# Redesigning a nanobody against a putative Fe-S-cluster oxidoreductase

The starting design was a nanobody modelled against a putative Fe-S-cluster oxidoreductase from Archaeoglobales, possibly a single domain of it.

Target: MRIDCRIDGEFCGKCCYETEMPLSKSDIERITSLGYNESEFAVEVNGVKQLRNVDGRCFFLEDNICTIYPYRPEGCRIYPFIYDEERDRIIVDEICPKKDEIERSISHEEIKKIFNRLIRLIKEIYG

Starting nanobody: QVQLVESGGGLVQPGGSLRLSCVASGFTLSYFSMNWFRQAPGKEREFVAGVSASGSSTYYADSVKGRFTVSRDDAKNTVYLQMNSLKPEDTGVYYCKREPSGFIKSLWGQGTQVTVSS

Backbone model:
């Protein structure tokens, strides 16, 4: 399923506020290949690298638009799906304004693919 | 199983002190920013204090600045809230919250009751 993050023709951008999105090594390599220095867009916290926030929003967020959208981190590509550790399943983040629409339209096949993709990402970043 | 368990609440007189603890189980605390919230009867849950994952930044609601101190001990998988100079207005259920990581859901504890009254 491809999720349209536009509201009234404009990107929502809500997922890019205070996100603390962890980055895989592959994410960092992809973004640095665009010409960015890692220190511009990432911070390291206890051995885990994550997107830098500037004034409470992602370094790449300008006018509610991700300036690197086609190249964004894998976690941002999977978003608004997030991992619920208590139930060992994916859920749609409650802050997403399209949560109900997404939950009504997603198939079991898509859920399984997203779950596997997210579990692989978690293993890649946290081990 | 993943959980947060608060303790240390109780009945205390105005001007007294309490130290709350929040013990994490089933995950590594050091990867996450942690917050304390409180809820008085009939009111919405409100932010009290927070500490960043690295421990380098702490944040406080204006109503508790100078009286409350948040801290973390990642070796013990525990977050603390030291509450001094308690006022009746501090009465409520105090909750520990693990902030989301961007693709891992936030987590709430069950809460611990704090009552400040003479």
């Amino acid at each position: 399923m491809r999720i349209d993050c536009r509201i009234d023709g404009e990107f929502c951008g809500k997922c890019c506020y205070e996100t603390e999105m962890p980055l895989s090594k592959s994410d960092i390599e992809r973004i640095t290949s665009l010409g960015y220095n890692e220190s511009e867009f990432a911070v390291e916290v206890n051995g885990v690298k994550q997107l830098r926030n500037v004034d409470g929003r992602c370094f790449f967020l300008e006018d509610n638009i991700c300036t690197i959208y086609p190249y964004r981190p894998e976690g941002c590509r999977i978003y608004p799906f997030i991992y619920d550790e208590e139930r060992d399943r994916i859920i749609v983040d409650e802050i997403c304004p399209k949560k109900d629409e997404i939950e009504r339209s997603i198939s079991h096949e898509e859920i399984k693919k997203i779950f596997n993709r997210l579990i692989r990402l978690i293993k890649e970043i946290y081990g | 199983q993943v959980q947060l368990v608060e303790s240390g609440g109780g009945l205390v007189q105005p001007g007294g002190s309490l130290r709350l603890s929040c013990v994490a189980s089933g995950f590594t605390l050091s990867y996450f920013s942690m917050n304390w919230f409180r809820q008085a009867p009939g009111k919405e849950r409100e932010f009290v204090a927070g500490v960043s994952a690295s421990g380098s930044s702490t944040y406080y609601a204006d109503s508790v600045k100078g009286r409350f101190t948040v801290s973390r001990d990642d070796a013990k998988n525990t977050v603390y809230l030291q509450m001094n100079s308690l006022k009746p207005e501090d009465t409520g259920v105090y909750y520990c919250k693990r902030e989301p990581s961007g693709f891992i859901k936030s987590l709430w504890g069950q809460g611990t009751q704090v009552t400040v009254s003479s």

Numbering is sequential along each chain, without an antibody scheme. All structures and effects came from computation, with no experimental measurement.

CDR3 formed most of the interface. Its F103 lay against target M21, P22 and the helical L118, L121, I122, I125 and Y126. Binder F103 and K105 made backbone hydrogen bonds with target strand residue Y83, while binder R98 formed a salt bridge with target E85. CDR1 and CDR2 reached target E20, N46 and V48.

Each design was built from, and compared with, the best so far, called the reference. Replacements always refer to the binder.

## P100Q+F103M

P100Q+F103M gave a much better predicted binder. Proline had only grazed target E20, whereas glutamine hydrogen-bonded to target D93. Methionine kept the backbone bond and most of phenylalanine's hydrophobic contacts, losing target M21 and Y126. The new polar bond or methionine's flexibility may have helped. This became the reference.

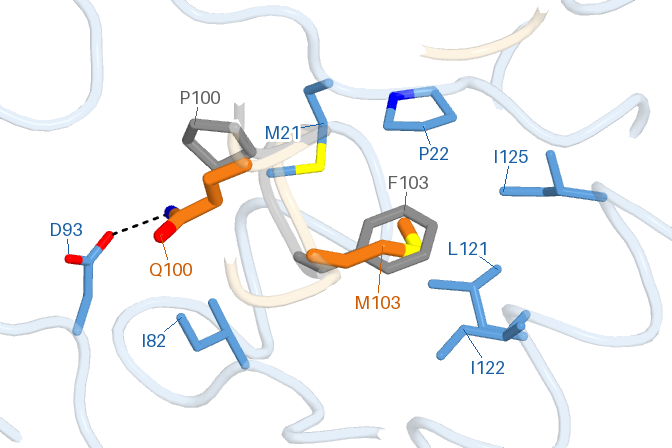
P100Q+F103M near target P22, D93 and I122, with old side chains gray, new ones orange and target residues blue. The close-ups each come from a single predicted structure, whose polar contacts are dashed; a bond that most other predictions lack is treated as absent in the text.

## Y31L+K105Y

With Y31L+K105Y, predicted binding was far weaker. The design could not be placed reliably, so the cause was unclear. In the reference, Y31 in CDR1 had rested on target N46, V48 and Y126, and K105 on target I82, D84 and I91.

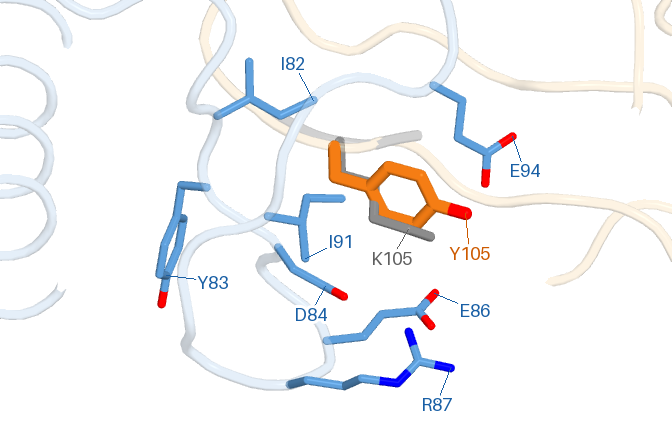
K105Y beside target I82, D84 and I91.

## Y31G+S33T

Y31G+S33T underperformed in silico. In CDR1, threonine turned a faint contact with target E20 into a hydrogen bond, but glycine gave up tyrosine's packing. Backbone bonds from binder S30 and A53 to target N46 also disappeared, suggesting that CDR1 and CDR2 sat less snugly.

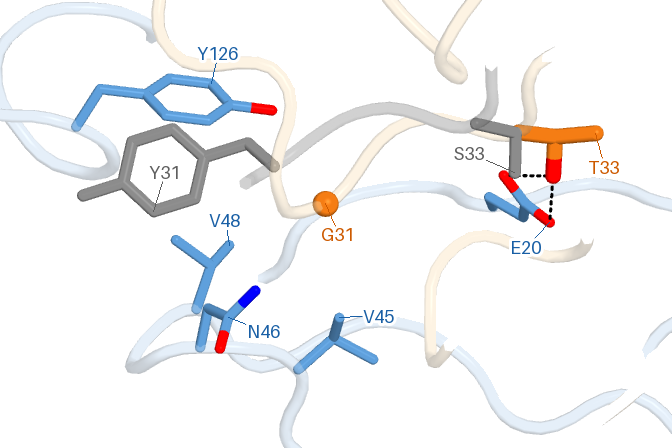
Y31G+S33T with target E20, N46, V48 and Y126.

## I104L+K105R

I104L+K105R was predicted to be neutral. Leucine retained isoleucine's contacts and added target Y83. Arginine kept lysine's packing and formed salt bridges with target D84 and E94, though it too lay near the positive target R87. The extra contacts brought no clear gain, and the reference stayed.

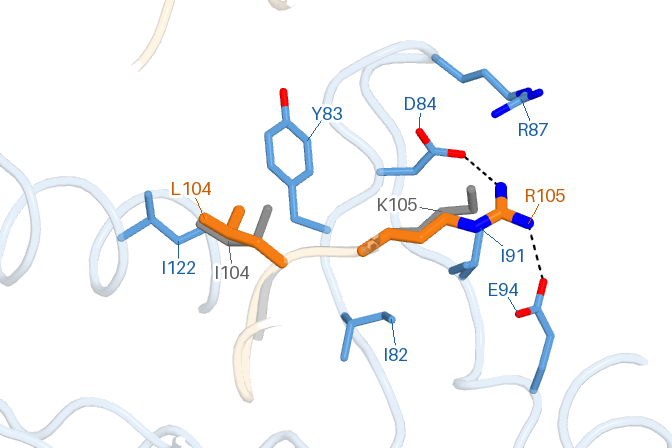
I104L+K105R with target Y83, D84, R87 and E94.

## S101T+I104V

The predicted effect of S101T+I104V was negative. Threonine, like serine, scarcely reached the target. Valine still met target E85 but lost I122 and Y126, so the shorter side chain may have left this edge of CDR3 underpacked.

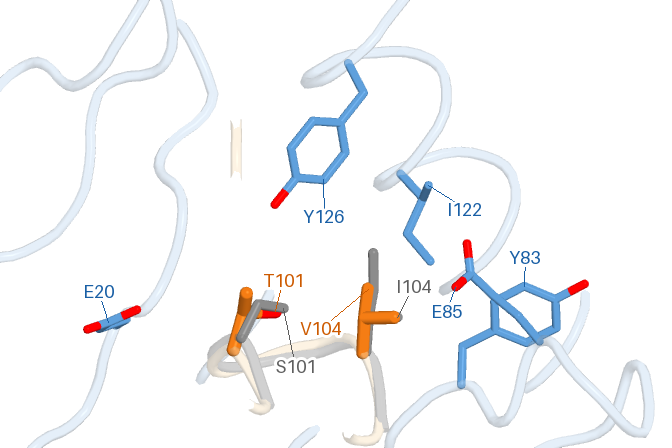
S101T+I104V near target E85, I122 and Y126.

## Y31F+G102D

Y31F+G102D left predicted binding essentially unchanged. Phenylalanine preserved the packing on target V48 and Y126. Where glycine had made only light contact, aspartate hydrogen-bonded to target T19 and the backbone of E20 and M21. The cost of stripping water from a charged group may have offset those bonds. Neither replacement was kept.

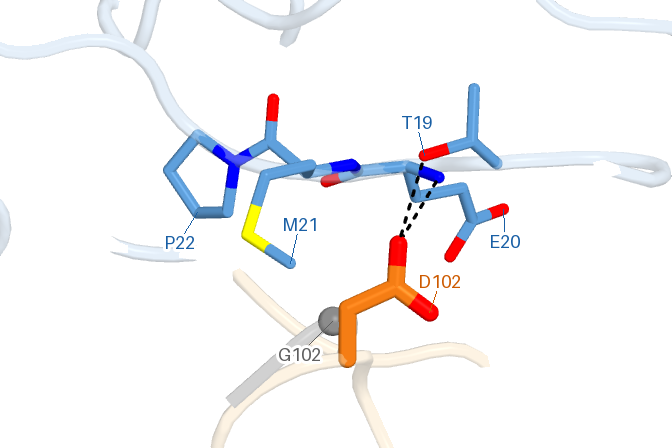
G102D beside target T19, E20 and M21.

## S33H+A53S+L107I

S33H+A53S+L107I outperformed the reference in silico. Histidine hydrogen-bonded to and packed against target E20, which serine had only brushed. S53 in CDR2 kept the backbone bond to target N46, and I107 still touched target E86, which gained a salt bridge from binder K105. Histidine's reach is a plausible but unisolated explanation. All three replacements were carried forward.

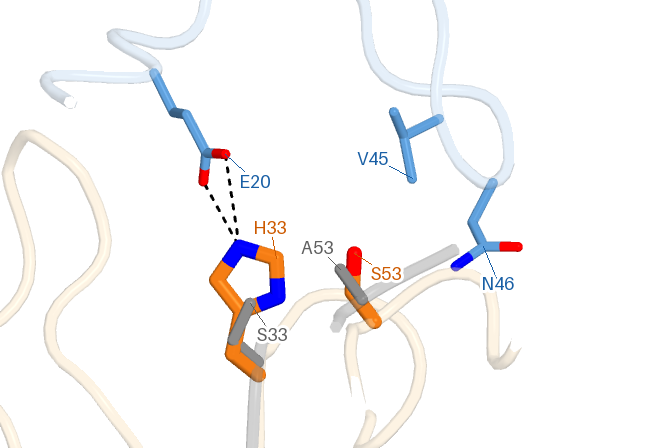
S33H and A53S with target E20, V45 and N46.

## Y31F+S53G+R98N

Y31F+S53G+R98N was a much poorer predicted binder, with no dependable binding geometry. Y31F had been tolerated earlier, which pointed toward the other changes. Glycine could have loosened CDR2 at target N46, and uncharged asparagine could not reproduce R98's salt bridge to target E85.

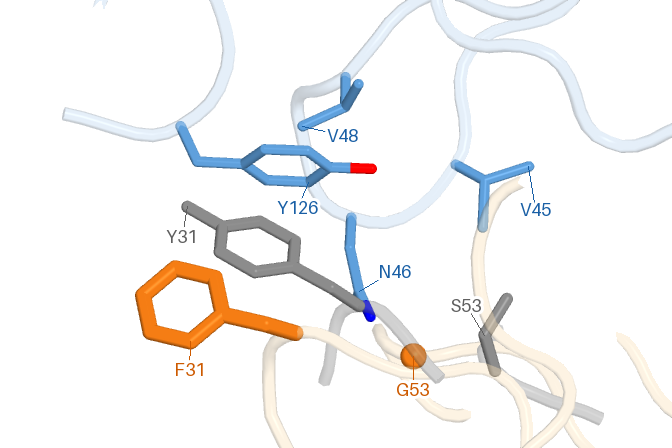
Y31F and S53G near target N46, V48 and Y126.

## Y31N+S53K

Y31N+S53K performed on a par with the reference in silico and was not adopted. Asparagine kept target Y126 but lost V48. Lysine retained the backbone bond to target N46, adding a salt bridge to E20, a hydrogen bond to Q50 and packing on V45. Gains and losses may have cancelled.

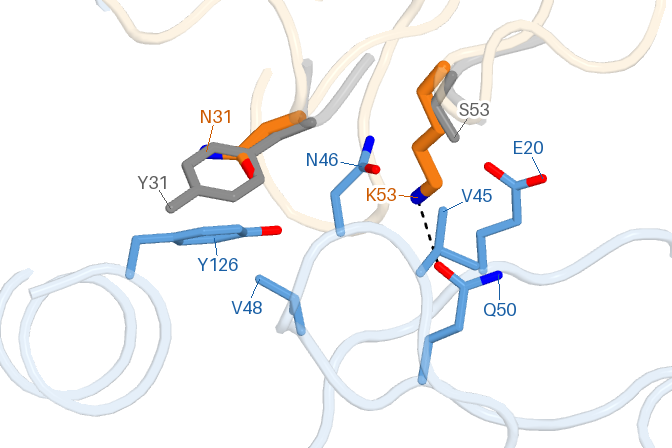
Y31N+S53K with target E20, V45, Q50 and Y126.

## F32Y+S101I

F32Y+S101I was predicted to be deleterious. Tyrosine grazed target E85, where phenylalanine had made no lasting contact, and isoleucine pressed more closely than serine on target Y126. Binder M103 lost target I125, so the added bulk may have shifted CDR3.

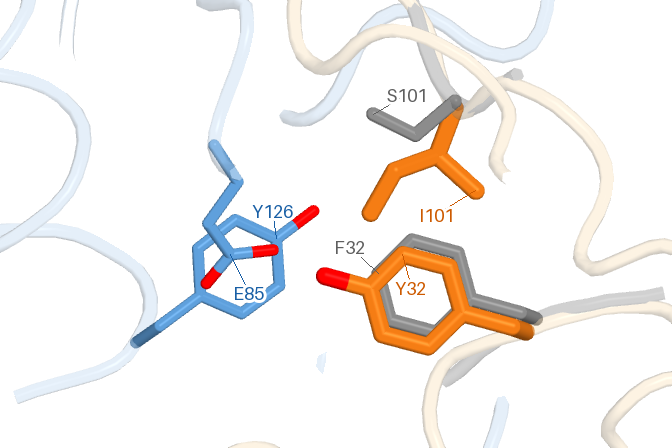
F32Y+S101I beside target E85 and Y126.

## G102I+M103Y

Predicted binding was much weaker for G102I+M103Y. Isoleucine packed on target M21 and P22, which glycine had barely met. Tyrosine kept methionine's contacts, added target M21 and G75, and hydrogen-bonded to the P22 backbone. These contacts do not explain the loss, although crowding by two enlarged neighbours is possible.

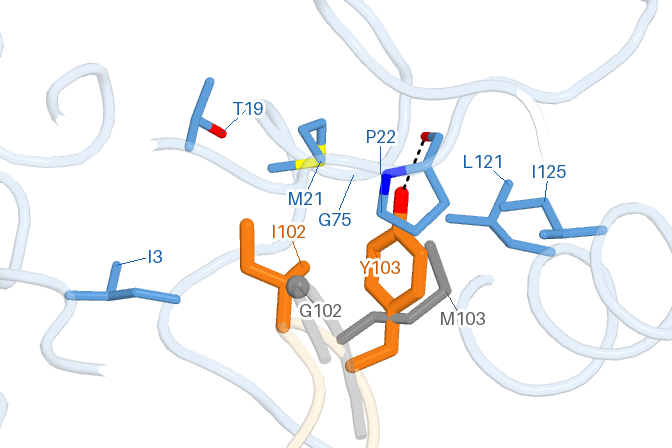
G102I+M103Y with target M21, P22, G75 and L121.

## Y31F+H33N

The predicted effect of Y31F+H33N was neutral, leaving the reference in place. Phenylalanine again matched tyrosine's packing, suggesting that the hydroxyl mattered little. Asparagine lost histidine's packing on target E20 but kept the hydrogen bond, which an amide can also donate.

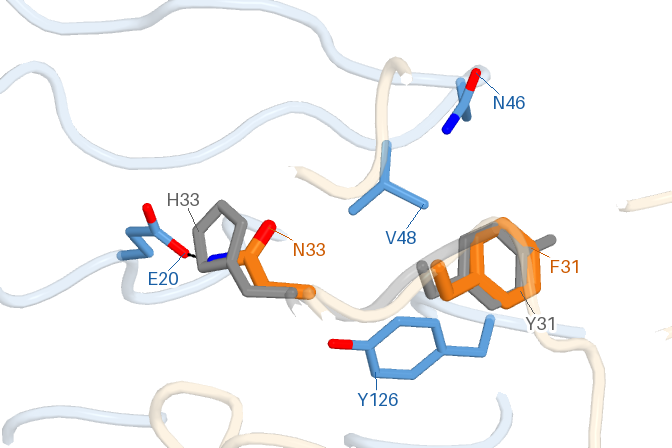
Y31F+H33N with target E20, V48 and Y126.

## G102L+M103V+I104M

G102L+M103V+I104M underperformed badly in silico, and its placement was uncertain. These replacements reshaped the centre of CDR3. Short, branched valine might not span the target helix as methionine had, and leucine might crowd the space around glycine, but neither idea was tested alone.

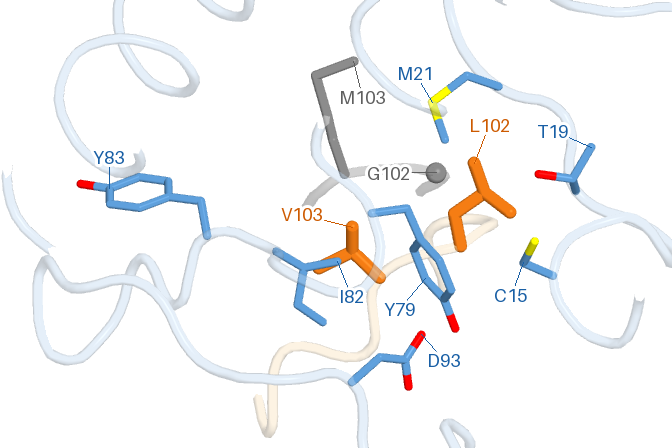
G102L and M103V laid onto the reference pose, near target M21, Y79 and Y83.

## H33L+Q100R

H33L+Q100R was predicted to be strongly deleterious. Arginine exchanged glutamine's hydrogen bond to target D93 for a salt bridge, while leucine lost histidine's hold on target E20. A nonpolar side chain probably suits that carboxylate poorly, though arginine's bulk could also have contributed.

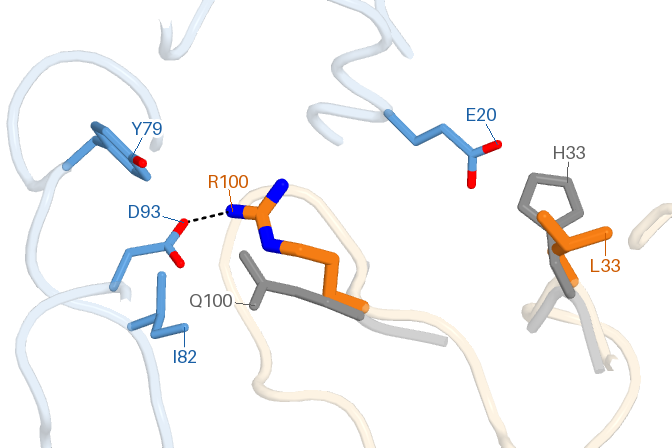
H33L+Q100R with target E20, I82 and D93.

## S101F+I104D+K105N

For S101F+I104D+K105N, the predicted effect was sharply negative, and no reliable pose emerged. Aspartate put negative charge where isoleucine had touched target E85, I122 and Y126, and asparagine removed the charge that had paired with target E86. Both could hurt, as could phenylalanine's bulk.

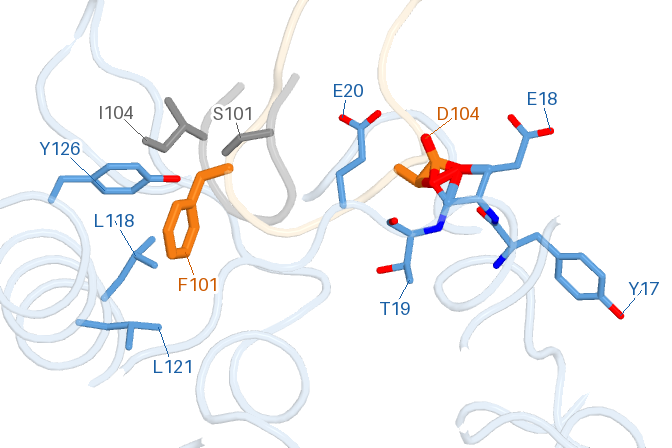
S101F and I104D near target E20, L121 and Y126.

## S30D+Y31R+G102A

S30D+Y31R+G102A made a far poorer predicted binder that could not be positioned with confidence. It introduced charges where S30 had met target N46 and Y31 had covered target V48 and Y126, and added a methyl group in CDR3. The individual effects could not be separated.

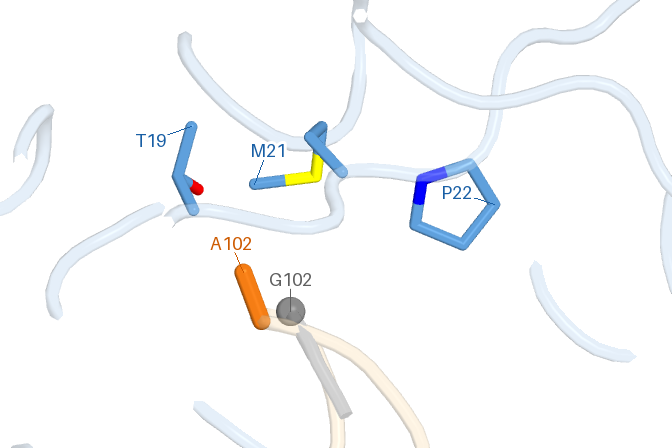
G102A beside target T19, M21 and P22.

## G102A+I104L

With G102A+I104L, predicted binding was stronger. Alanine packed on target M21, which glycine had only skimmed. Leucine gained target Y83 and kept E85 but left I122 and Y126. Binder Q100 now reached target I82 and M103 reached target Y126, although K105 lost its salt bridge. A subtle repacking may explain the gain, and alanine alone was unlikely to have caused the preceding loss. This became the reference.

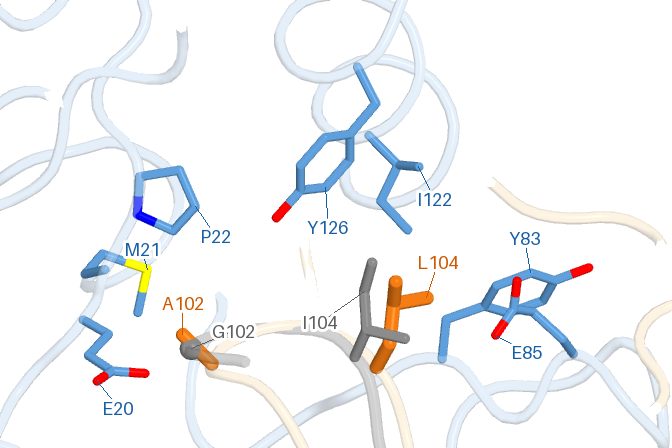
G102A+I104L with target M21, Y83 and E85.

## Q100S+M103R+K105S

Q100S+M103R+K105S fell far below the reference in silico and had no trustworthy pose. Serines shortened the side chains that had reached target D93 and I91, while arginine put charge at the position facing the hydrophobic target helix. Any of these could have disrupted the interface.

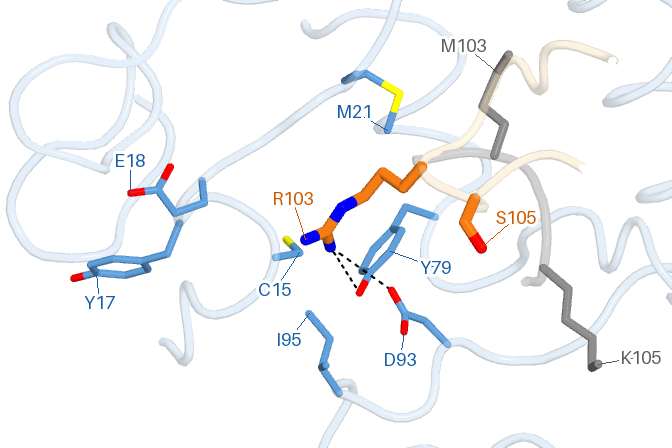
M103R and K105S with target M21, Y79 and D93.

## The final design and what the target favors

The best design combined S33H+A53S+P100Q+G102A+F103M+I104L+L107I. It had a confidently modelled interface and was a far better predicted binder than the start.

Final nanobody: QVQLVESGGGLVQPGGSLRLSCVASGFTLSYFHMNWFRQAPGKEREFVAGVSSSGSSTYYADSVKGRFTVSRDDAKNTVYLQMNSLKPEDTGVYYCKREQSAMLKSIWGQGTQVTVSS

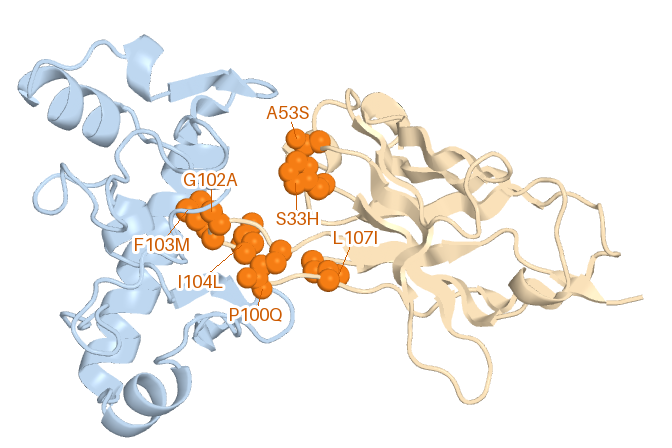
The final complex, with the target pale blue, the binder pale orange and side chains differing from the start as orange spheres.

The predictions favor a CDR3 that bonds through its backbone to target Y83 and fills the hydrophobic patch formed by target P22 and the L118 to Y126 helix. Methionine suited binder position 103, flanked by small alanine at 102 and leucine at 104. Serine was preferred at 101, and lysine or arginine fitted 105.

Around this core, they favor polar partners for the target's acids: glutamine at binder position 100 for D93, arginine at 98 for E85, and histidine or asparagine at 33 for E20. An aromatic ring at binder position 31 covered target V48 and Y126, while the backbone at 30 and 53 held target N46.

Because replacements came in groups, the cautions are inferences. The predictions argue against large hydrophobic side chains at binder positions 101 and 102, charge at 103 or 104, a nonpolar residue at 33, and removing the positive charge at 98 or 105. Extra salt bridges did not by themselves ensure stronger predicted binding.